# Minibinder variants against a dehydrogenase NAD-binding domain

The target is a 3-hydroxyacyl-CoA dehydrogenase NAD-binding domain-containing protein from Hyalangium sp., and the sequence used may be just one domain of it. The site is a largely hydrophobic strand and the helices and loops around it. All structures and binding outcomes here are computed predictions, not measurements.

Target sequence: MRVMVSPLVDMIRKREAKVGVVGLGYVGLPLGMAFAEAGFPVTGLDIDKRKIDKIAKGESYIKHIPSEPLAKLSTEGKLKATTDFAKAAEMDCIVICVPTPLTASREPDM

Starting binder, 69 residues: SRPVLIIIGEGQEEMAEYIKEIVKDNADEIYIFDLAKIGKPRLFRPDEDFDVDEILEVIEEYLESVENN

The predicted pose of the binder on its target:
Amino acid sequence: MRVMVSPLVDMIRKREAKVGVVGLGYVGLPLGMAFAEAGFPVTGLDIDKRKIDKIAKGESYIKHIPSEPLAKLSTEGKLKATTDFAKAAEMDCIVICVPTPLTASREPDM
Amino acid sequence: SRPVLIIIGEGQEEMAEYIKEIVKDNADEIYIFDLAKIGKPRLFRPDEDFDVDEILEVIEEYLESVENN
Repeated sequence: MRVMVSPLVDMIRKREAKVGVVGLGYVGLPLGMAFAEAGFPVTGLDIDKRKIDKIAKGESYIKHIPSEPLAKLSTEGKLKATTDFAKAAEMDCIVICVPTPLTASREPDM
Repeated sequence: SRPVLIIIGEGQEEMAEYIKEIVKDNADEIYIFDLAKIGKPRLFRPDEDFDVDEILEVIEEYLESVENN
């Protein structure tokens, strides 16, 4: 009996899967860049418009991430970013890199 | 006709449900892949270059396992 393979697996192997990255902080930005470098179309989703604007300009906001590779990915259209979370509905694979519920609770009464 | 994969780490189940609500009308199948449940919570490490081939291998193994079961 043949094992059936998901259409999503096929898209991943072909580097055609649309990758969404939720959270463009110290984990999400380099992760999104790595997927884009591997050939995937990547869209980052973050509530901070300043990060969106910097990615569009090809300017890194993370100390260990040079601007040149970011600018190349942005110019080639391989890495985009938006504050519009409705774009998640266009993605095939979504990686969540936002702060955990612990960060939401970092406001305890102390 | 469109499968969607959502990959999470430890403690991100609430965000996963939020994203699931956004994608549900455009997805025929939604898979939630929790890296903590397979013993790889450190697959996404911010202080090192990501090994995309390792990440993809883990993803493919997961997807093949859910399709066969």

Each variant is made from, and compared with, the parent, meaning the best design so far. Substitutions are always in the binder, and target residues are marked as such.

## Isoleucine in place of Val4, proline in place of Leu5

Bottom line on this pair: much poorer predicted binding. Leu5, in the first strand, makes backbone hydrogen bonds with target Asp92 and Ile94. Proline has no amide hydrogen and loses the Asp92 bond. Weakened strand pairing probably outweighs Ile4's closer contact with target Ile94.

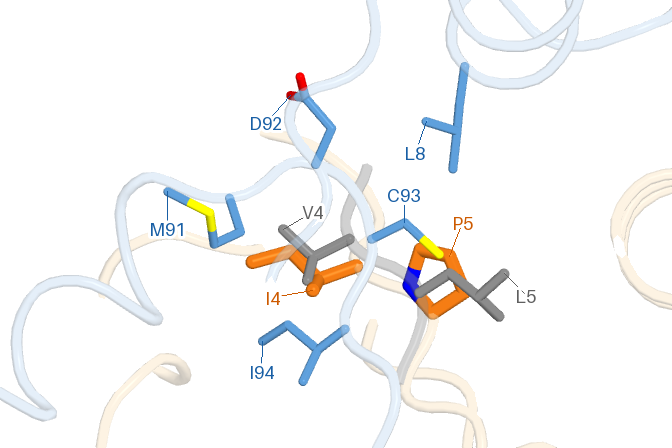
Ile4 and Pro5 near target Asp92 and Ile94, with old side chains gray, new ones orange and target residues blue. Throughout, dashed lines are the polar contacts of just the one model drawn; the text goes by what most predictions agree on, which may be fewer bonds.

## Valine in place of Leu56, tryptophan in place of Leu63

This variant is predicted to leave the binder less able to bind. Both second-helix positions keep their partners, while Val56 adds target Ile12 and Trp63 hydrogen-bonds to target Ser6. These contacts do not explain the decline.

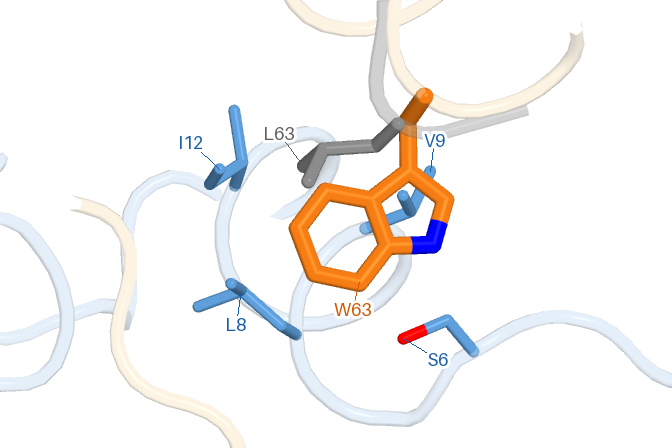
Tryptophan in place of Leu63, beside target Ser6, Leu8 and Val9.

## Lysine in place of Arg2 and Met15, leucine in place of Ala16

These substitutions produce weaker modelled binding. Lys2 preserves the salt bridge to target Asp92, and Leu16 only grazes the target. In the first helix, Lys15 loses methionine's contacts with target Val22 and Val98, suggesting that charge suits this nonpolar patch poorly.

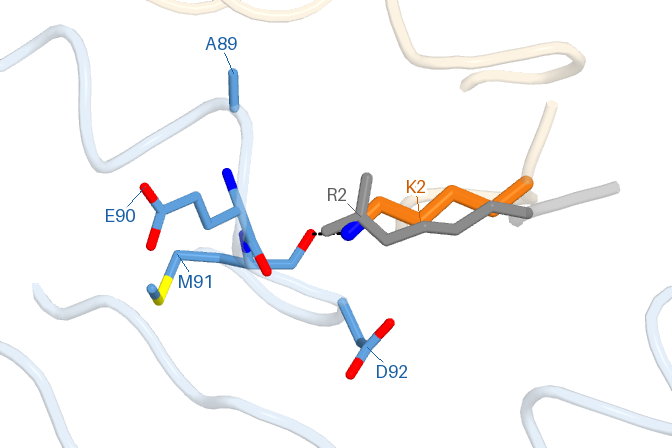
Lysine in place of Arg2, near target Glu90, Met91 and Asp92.

## Isoleucine in place of Gln12, histidine in place of Asp53

Relative to the parent, this pair reduces predicted binding. The loop residue Gln12 hydrogen-bonds to the backbone of target Ile96 and Val98, which isoleucine's side chain cannot do. His53 gives up the salt bridge to target Arg15. Either loss could be responsible.

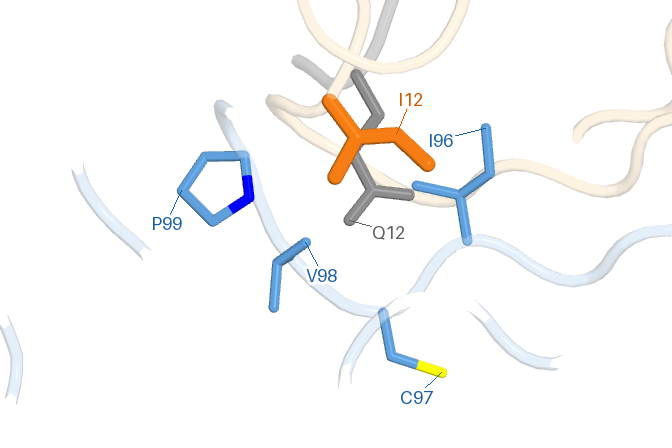
Isoleucine in place of Gln12, beside target Ile96 through Pro99.

## Glycine in place of Ala16, methionine in place of Leu56

Bottom line here: predicted binding is about unchanged. Ala16 has little contact to lose. Met56 keeps target Phe40 and also reaches target Ile12 and Arg15, with no evident net benefit. The parent stays.

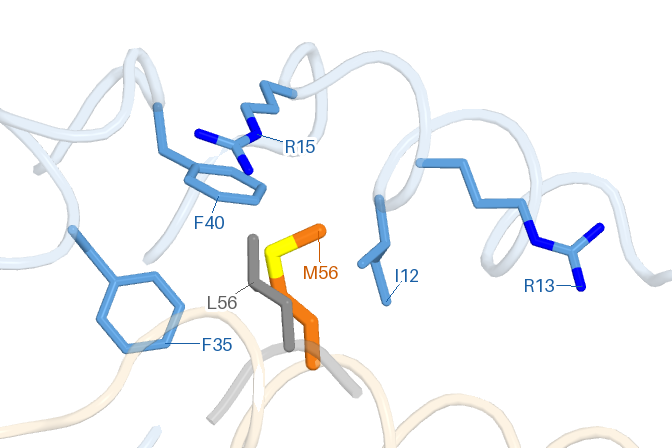
Methionine in place of Leu56, near target Ile12, Arg15 and Phe40.

## Valine in place of Pro3, asparagine in place of Asp34

This variant is expected to leave the binder better able to bind. Pro3 only brushes the target, whereas Val3 rests against Val5 and Leu8 in the target's first helix. Position 34 makes no steady contact either way, so the strand-friendly, nonpolar valine is the likelier cause. Both substitutions carry forward into the new parent.

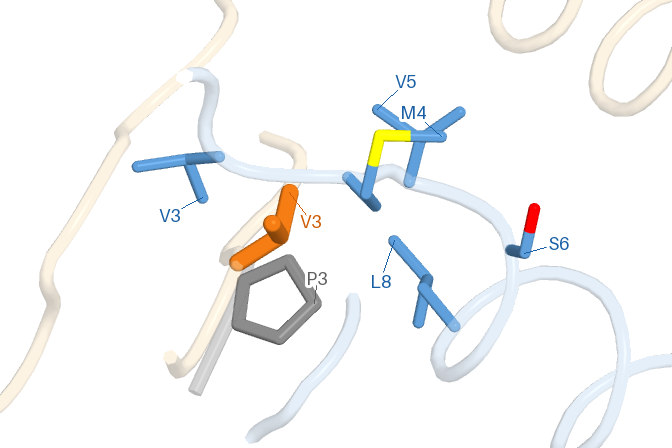
Valine in place of Pro3, beside target Val5 and Leu8.

## Isoleucine in place of Arg2, aspartate in place of Glu10, methionine in place of Glu14

The result is much weaker predicted binding. Arg2 loses its salt bridge to target Asp92 and its hydrogen bonds to the nearby backbone. Ile2 instead meets target Val5 and Leu8, which Val3 leaves, and strand pairing shifts. Asp10 has no steady partner, and Met14 reaches target Pro101. Losing the arginine anchor seems the main cost.

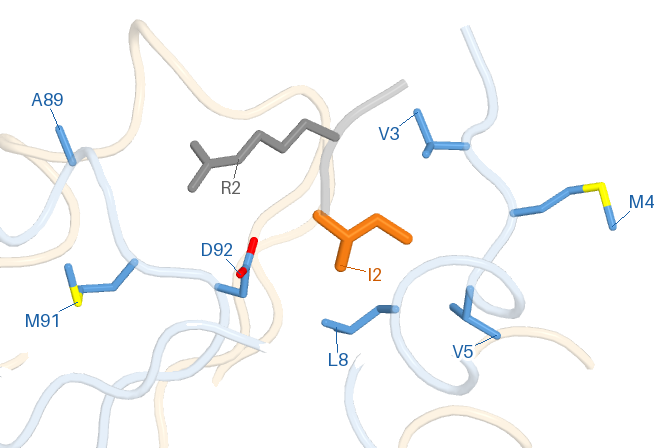
Isoleucine in place of Arg2, with target Val5, Leu8 and Asp92.

## Tyrosine in place of Val3, methionine in place of Glu60, phenylalanine in place of Leu63

This set sharply reduces modelled binding. Tyr3 trades target Val5 for Pro7, and Met60 cannot keep the salt bridge to target Arg13. Phe63 hardly reaches the target's Val5, Leu8 and Val9 patch, where leucine sat. All three may loosen the hold on that helix.

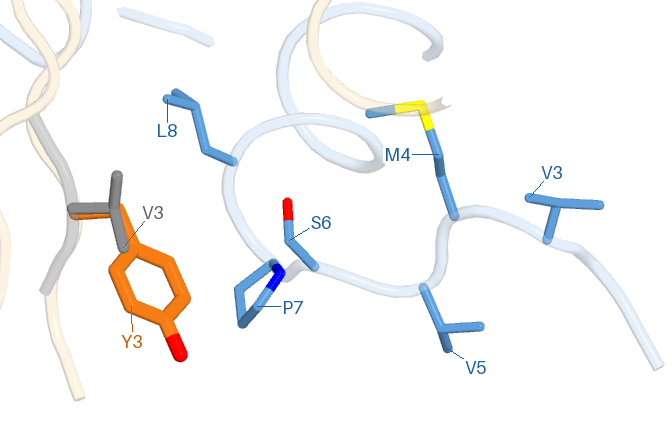
Tyrosine in place of Val3, near target Val5, Pro7 and Leu8.

## Glutamate in place of Ala16, glutamine in place of Glu67

Bottom line on these two: poorer predicted binding. Glu16 remains peripheral. Near the binder's C-terminus, Gln67 exchanges hydrogen bonds with target Arg2 and Ser6 for others to the target backbone, while binder Val3 loses its contacts. The rearrangement may account for the decline.

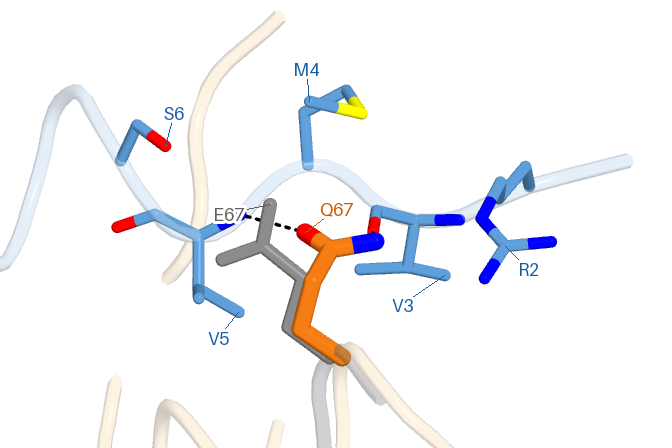
Glutamine in place of Glu67, alongside target Arg2 through Ser6.

## Isoleucine in place of Val4, leucine in place of Phe44, lysine in place of Glu57

This variant is predicted to bind the target better. The larger Ile4 settles against target Ile94, which valine only skimmed. In a loop, Leu44 keeps target Val95 but releases Leu31, and Lys57 has no steady partner. Ile4 plausibly helps when strand pairing is intact, though its effect is not isolated. All three enter the new parent.

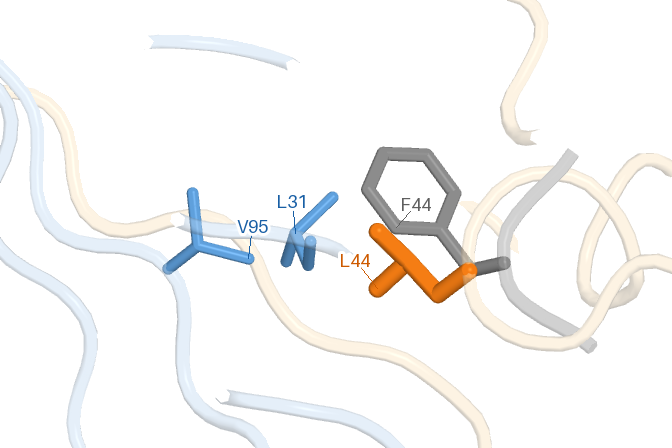
Leucine in place of Phe44, with target Leu31 and Val95.

## Alanine in place of Ile22 and Val23, isoleucine in place of Glu29

These changes produce weaker computed binding. In the first helix, Ala22 loses target Phe85 and Ala23 loses target Ala88, while position 29 still contacts target Val3. Alanine is probably too short to fill this side of the interface.

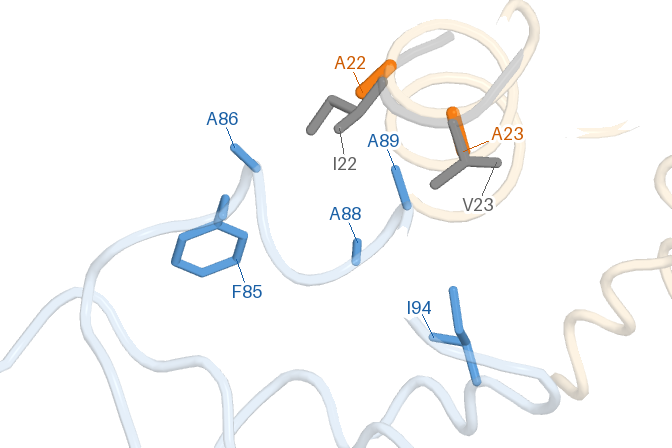
Alanine in place of Ile22 and Val23, near target Phe85, Ala88 and Ala89.

## Glutamine in place of Ile6, phenylalanine in place of Met15

This pair greatly reduces predicted binding. Polar Gln6 lacks isoleucine's close fit against target Ile96, and neighboring strand hydrogen bonds disappear. Phe15 gains target Val22 but loses Thr100 through Leu102, perhaps because a ring is less adaptable than methionine.

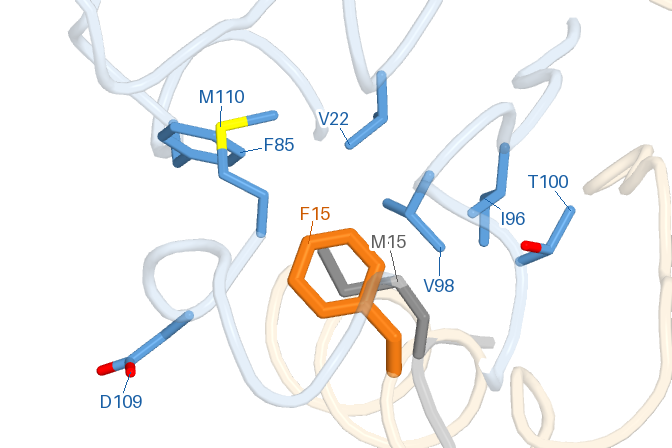
Phenylalanine in place of Met15, near target Val22, Ile96, Val98 and Thr100.

## Asparagine in place of Arg2, glutamine in place of Ile6, isoleucine in place of Gln12

Bottom line on this trio: far poorer modelled binding. Asn2 drops the salt bridge to target Asp92, and Ile12 drops the hydrogen bonds to the target backbone. Gln6 now pairs with target Ile94 and Ile96, previously the partners of binder Ile7, suggesting that the strand has slipped.

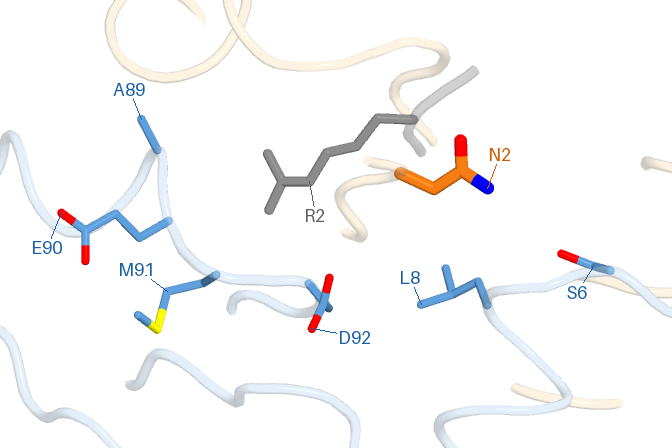
Asparagine in place of Arg2, with target Leu8, Met91 and Asp92.

## Tryptophan in place of Tyr18, glutamate in place of Val23, asparagine in place of Asp28

This variant is expected to leave the binder much less able to bind. Its placement is too uncertain for new contacts to be read. In the parent, Tyr18 is marginal, Asp28 touches target Val3, and Val23 lies against target Ala88 and Ala89, where a charge might be costly.

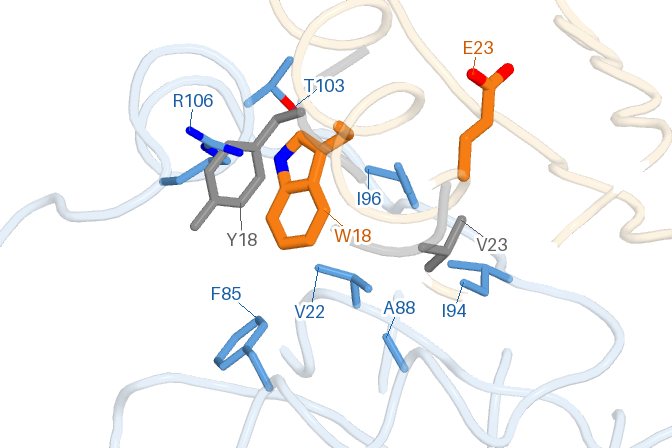
Tryptophan in place of Tyr18 and glutamate in place of Val23, with target Phe85 and Ala88.

## Glutamate in place of Tyr18 and Leu63, glutamine in place of Glu60

The outcome is much weaker predicted binding. Glu18 has little contact to lose. Neutral Gln60 forfeits the salt bridge to target Arg13, and Glu63 withdraws from target Val5 and Leu8. The target's first helix appears to need both charge pairing and nonpolar cover.

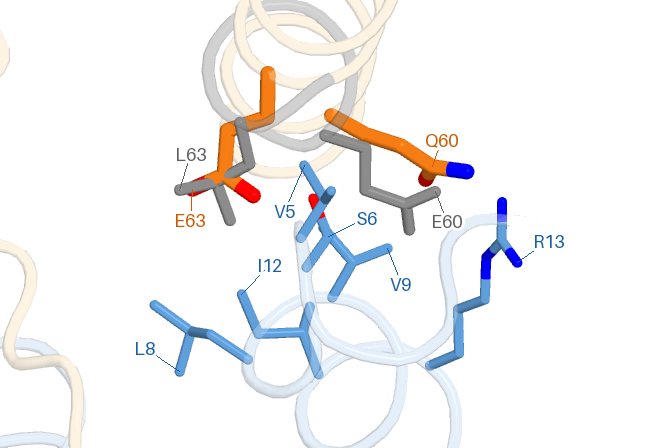
Glutamate in place of Leu63 and glutamine in place of Glu60, near target Leu8, Val9 and Arg13.

## Methionine in place of Glu29, glutamate in place of Tyr31, phenylalanine in place of Leu44

Relative to the parent, these substitutions reduce computed binding. In the second strand, Glu31 loses tyrosine's contact with target Val5, although Met29 picks it up. The restored Phe44 does not recover its earlier fit and loses target Val95. Either loss may contribute.

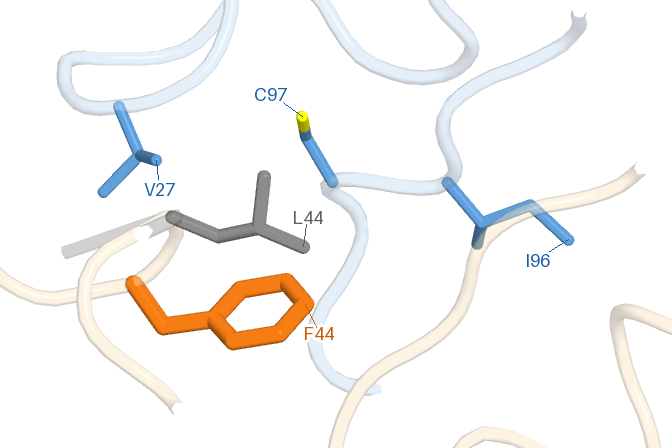
Phenylalanine in place of Leu44 near target Val27, Ile96 and Cys97, with the old binder laid onto the new pose.

## Glutamate in place of Phe50, valine in place of Leu56, isoleucine in place of Leu63

Bottom line on this set: much poorer predicted binding. The loop residue Phe50 covers target Pro30 and Leu31, and glutamate abandons them, a likely cost. Val56 and Ile63 keep their partners, though both are beta-branched and less suited to a helix than leucine.

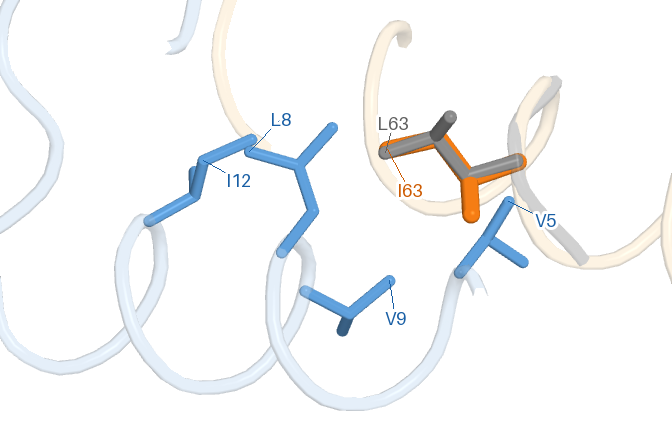
Isoleucine in place of Leu63, beside target Val5, Leu8 and Val9.

## Phenylalanine in place of Leu5, proline in place of Val52, glutamine in place of Glu67

This variant is predicted to leave the binder far less able to bind. Phe5 keeps the strand pairing but loses target Cys93, and Gln67 loses its hydrogen bonds. Pro52 still meets target Ala34 and Phe35. The lost contacts probably contribute, but their shares are unclear.

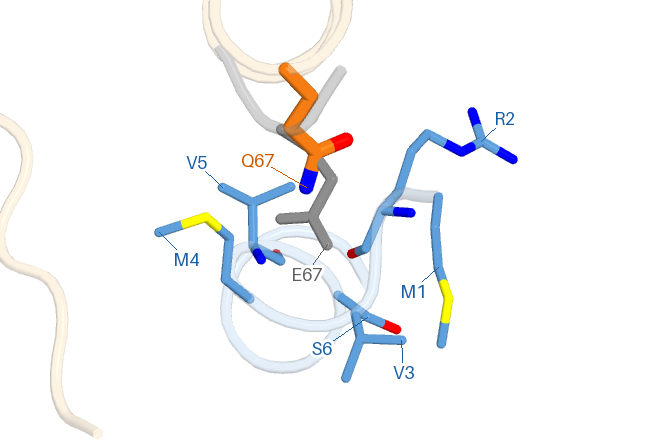
Glutamine in place of Glu67, beside target Arg2, Met4 and Val5.

## The best design and what the target wants

The best design carries Val3, Ile4, Asn34, Leu44 and Lys57. It is predicted to bind better than the starting binder, with a confidently modelled interface.

Final binder: SRVILIIIGEGQEEMAEYIKEIVKDNADEIYIFNLAKIGKPRLLRPDEDFDVDEILKVIEEYLESVENN

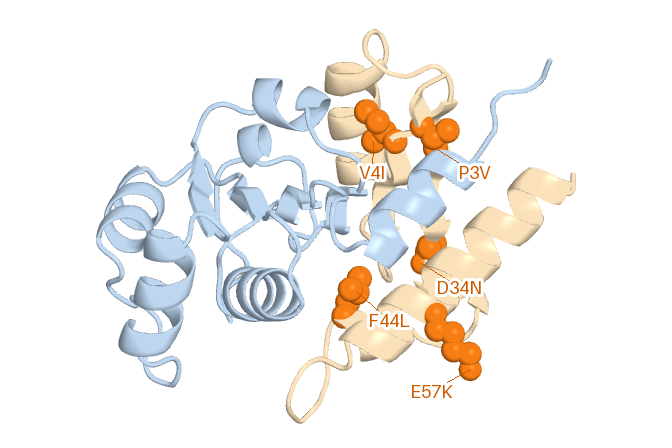
The whole final complex, with the target pale blue, the binder pale orange and side chains that differ from the start as orange spheres.

The predictions favor a binder strand paired with target Asp92 through Ile96, with aliphatic side chains at positions 3 to 7. They favor polar anchors around it: Arg2 for target Asp92, Gln12 for the backbone of target Ile96 and Val98, Glu60 for target Arg13, and Glu67 for the target's N-terminal segment.

Elsewhere they prefer fitted nonpolar side chains: flexible Met15 at target Ile96 and the following loop, Ile22 and Val23 against target Phe85, Ala88 and Ala89, Leu44 on target Val95, Phe50 over target Pro30 and Leu31, and Leu63 on the target's first helix.

They disfavor proline within the paired strand, charges on nonpolar patches, aromatic rings at positions 3, 5, 15 and 63, and removal of the polar anchors. Every variant combines substitutions, so these single-position preferences remain inferences.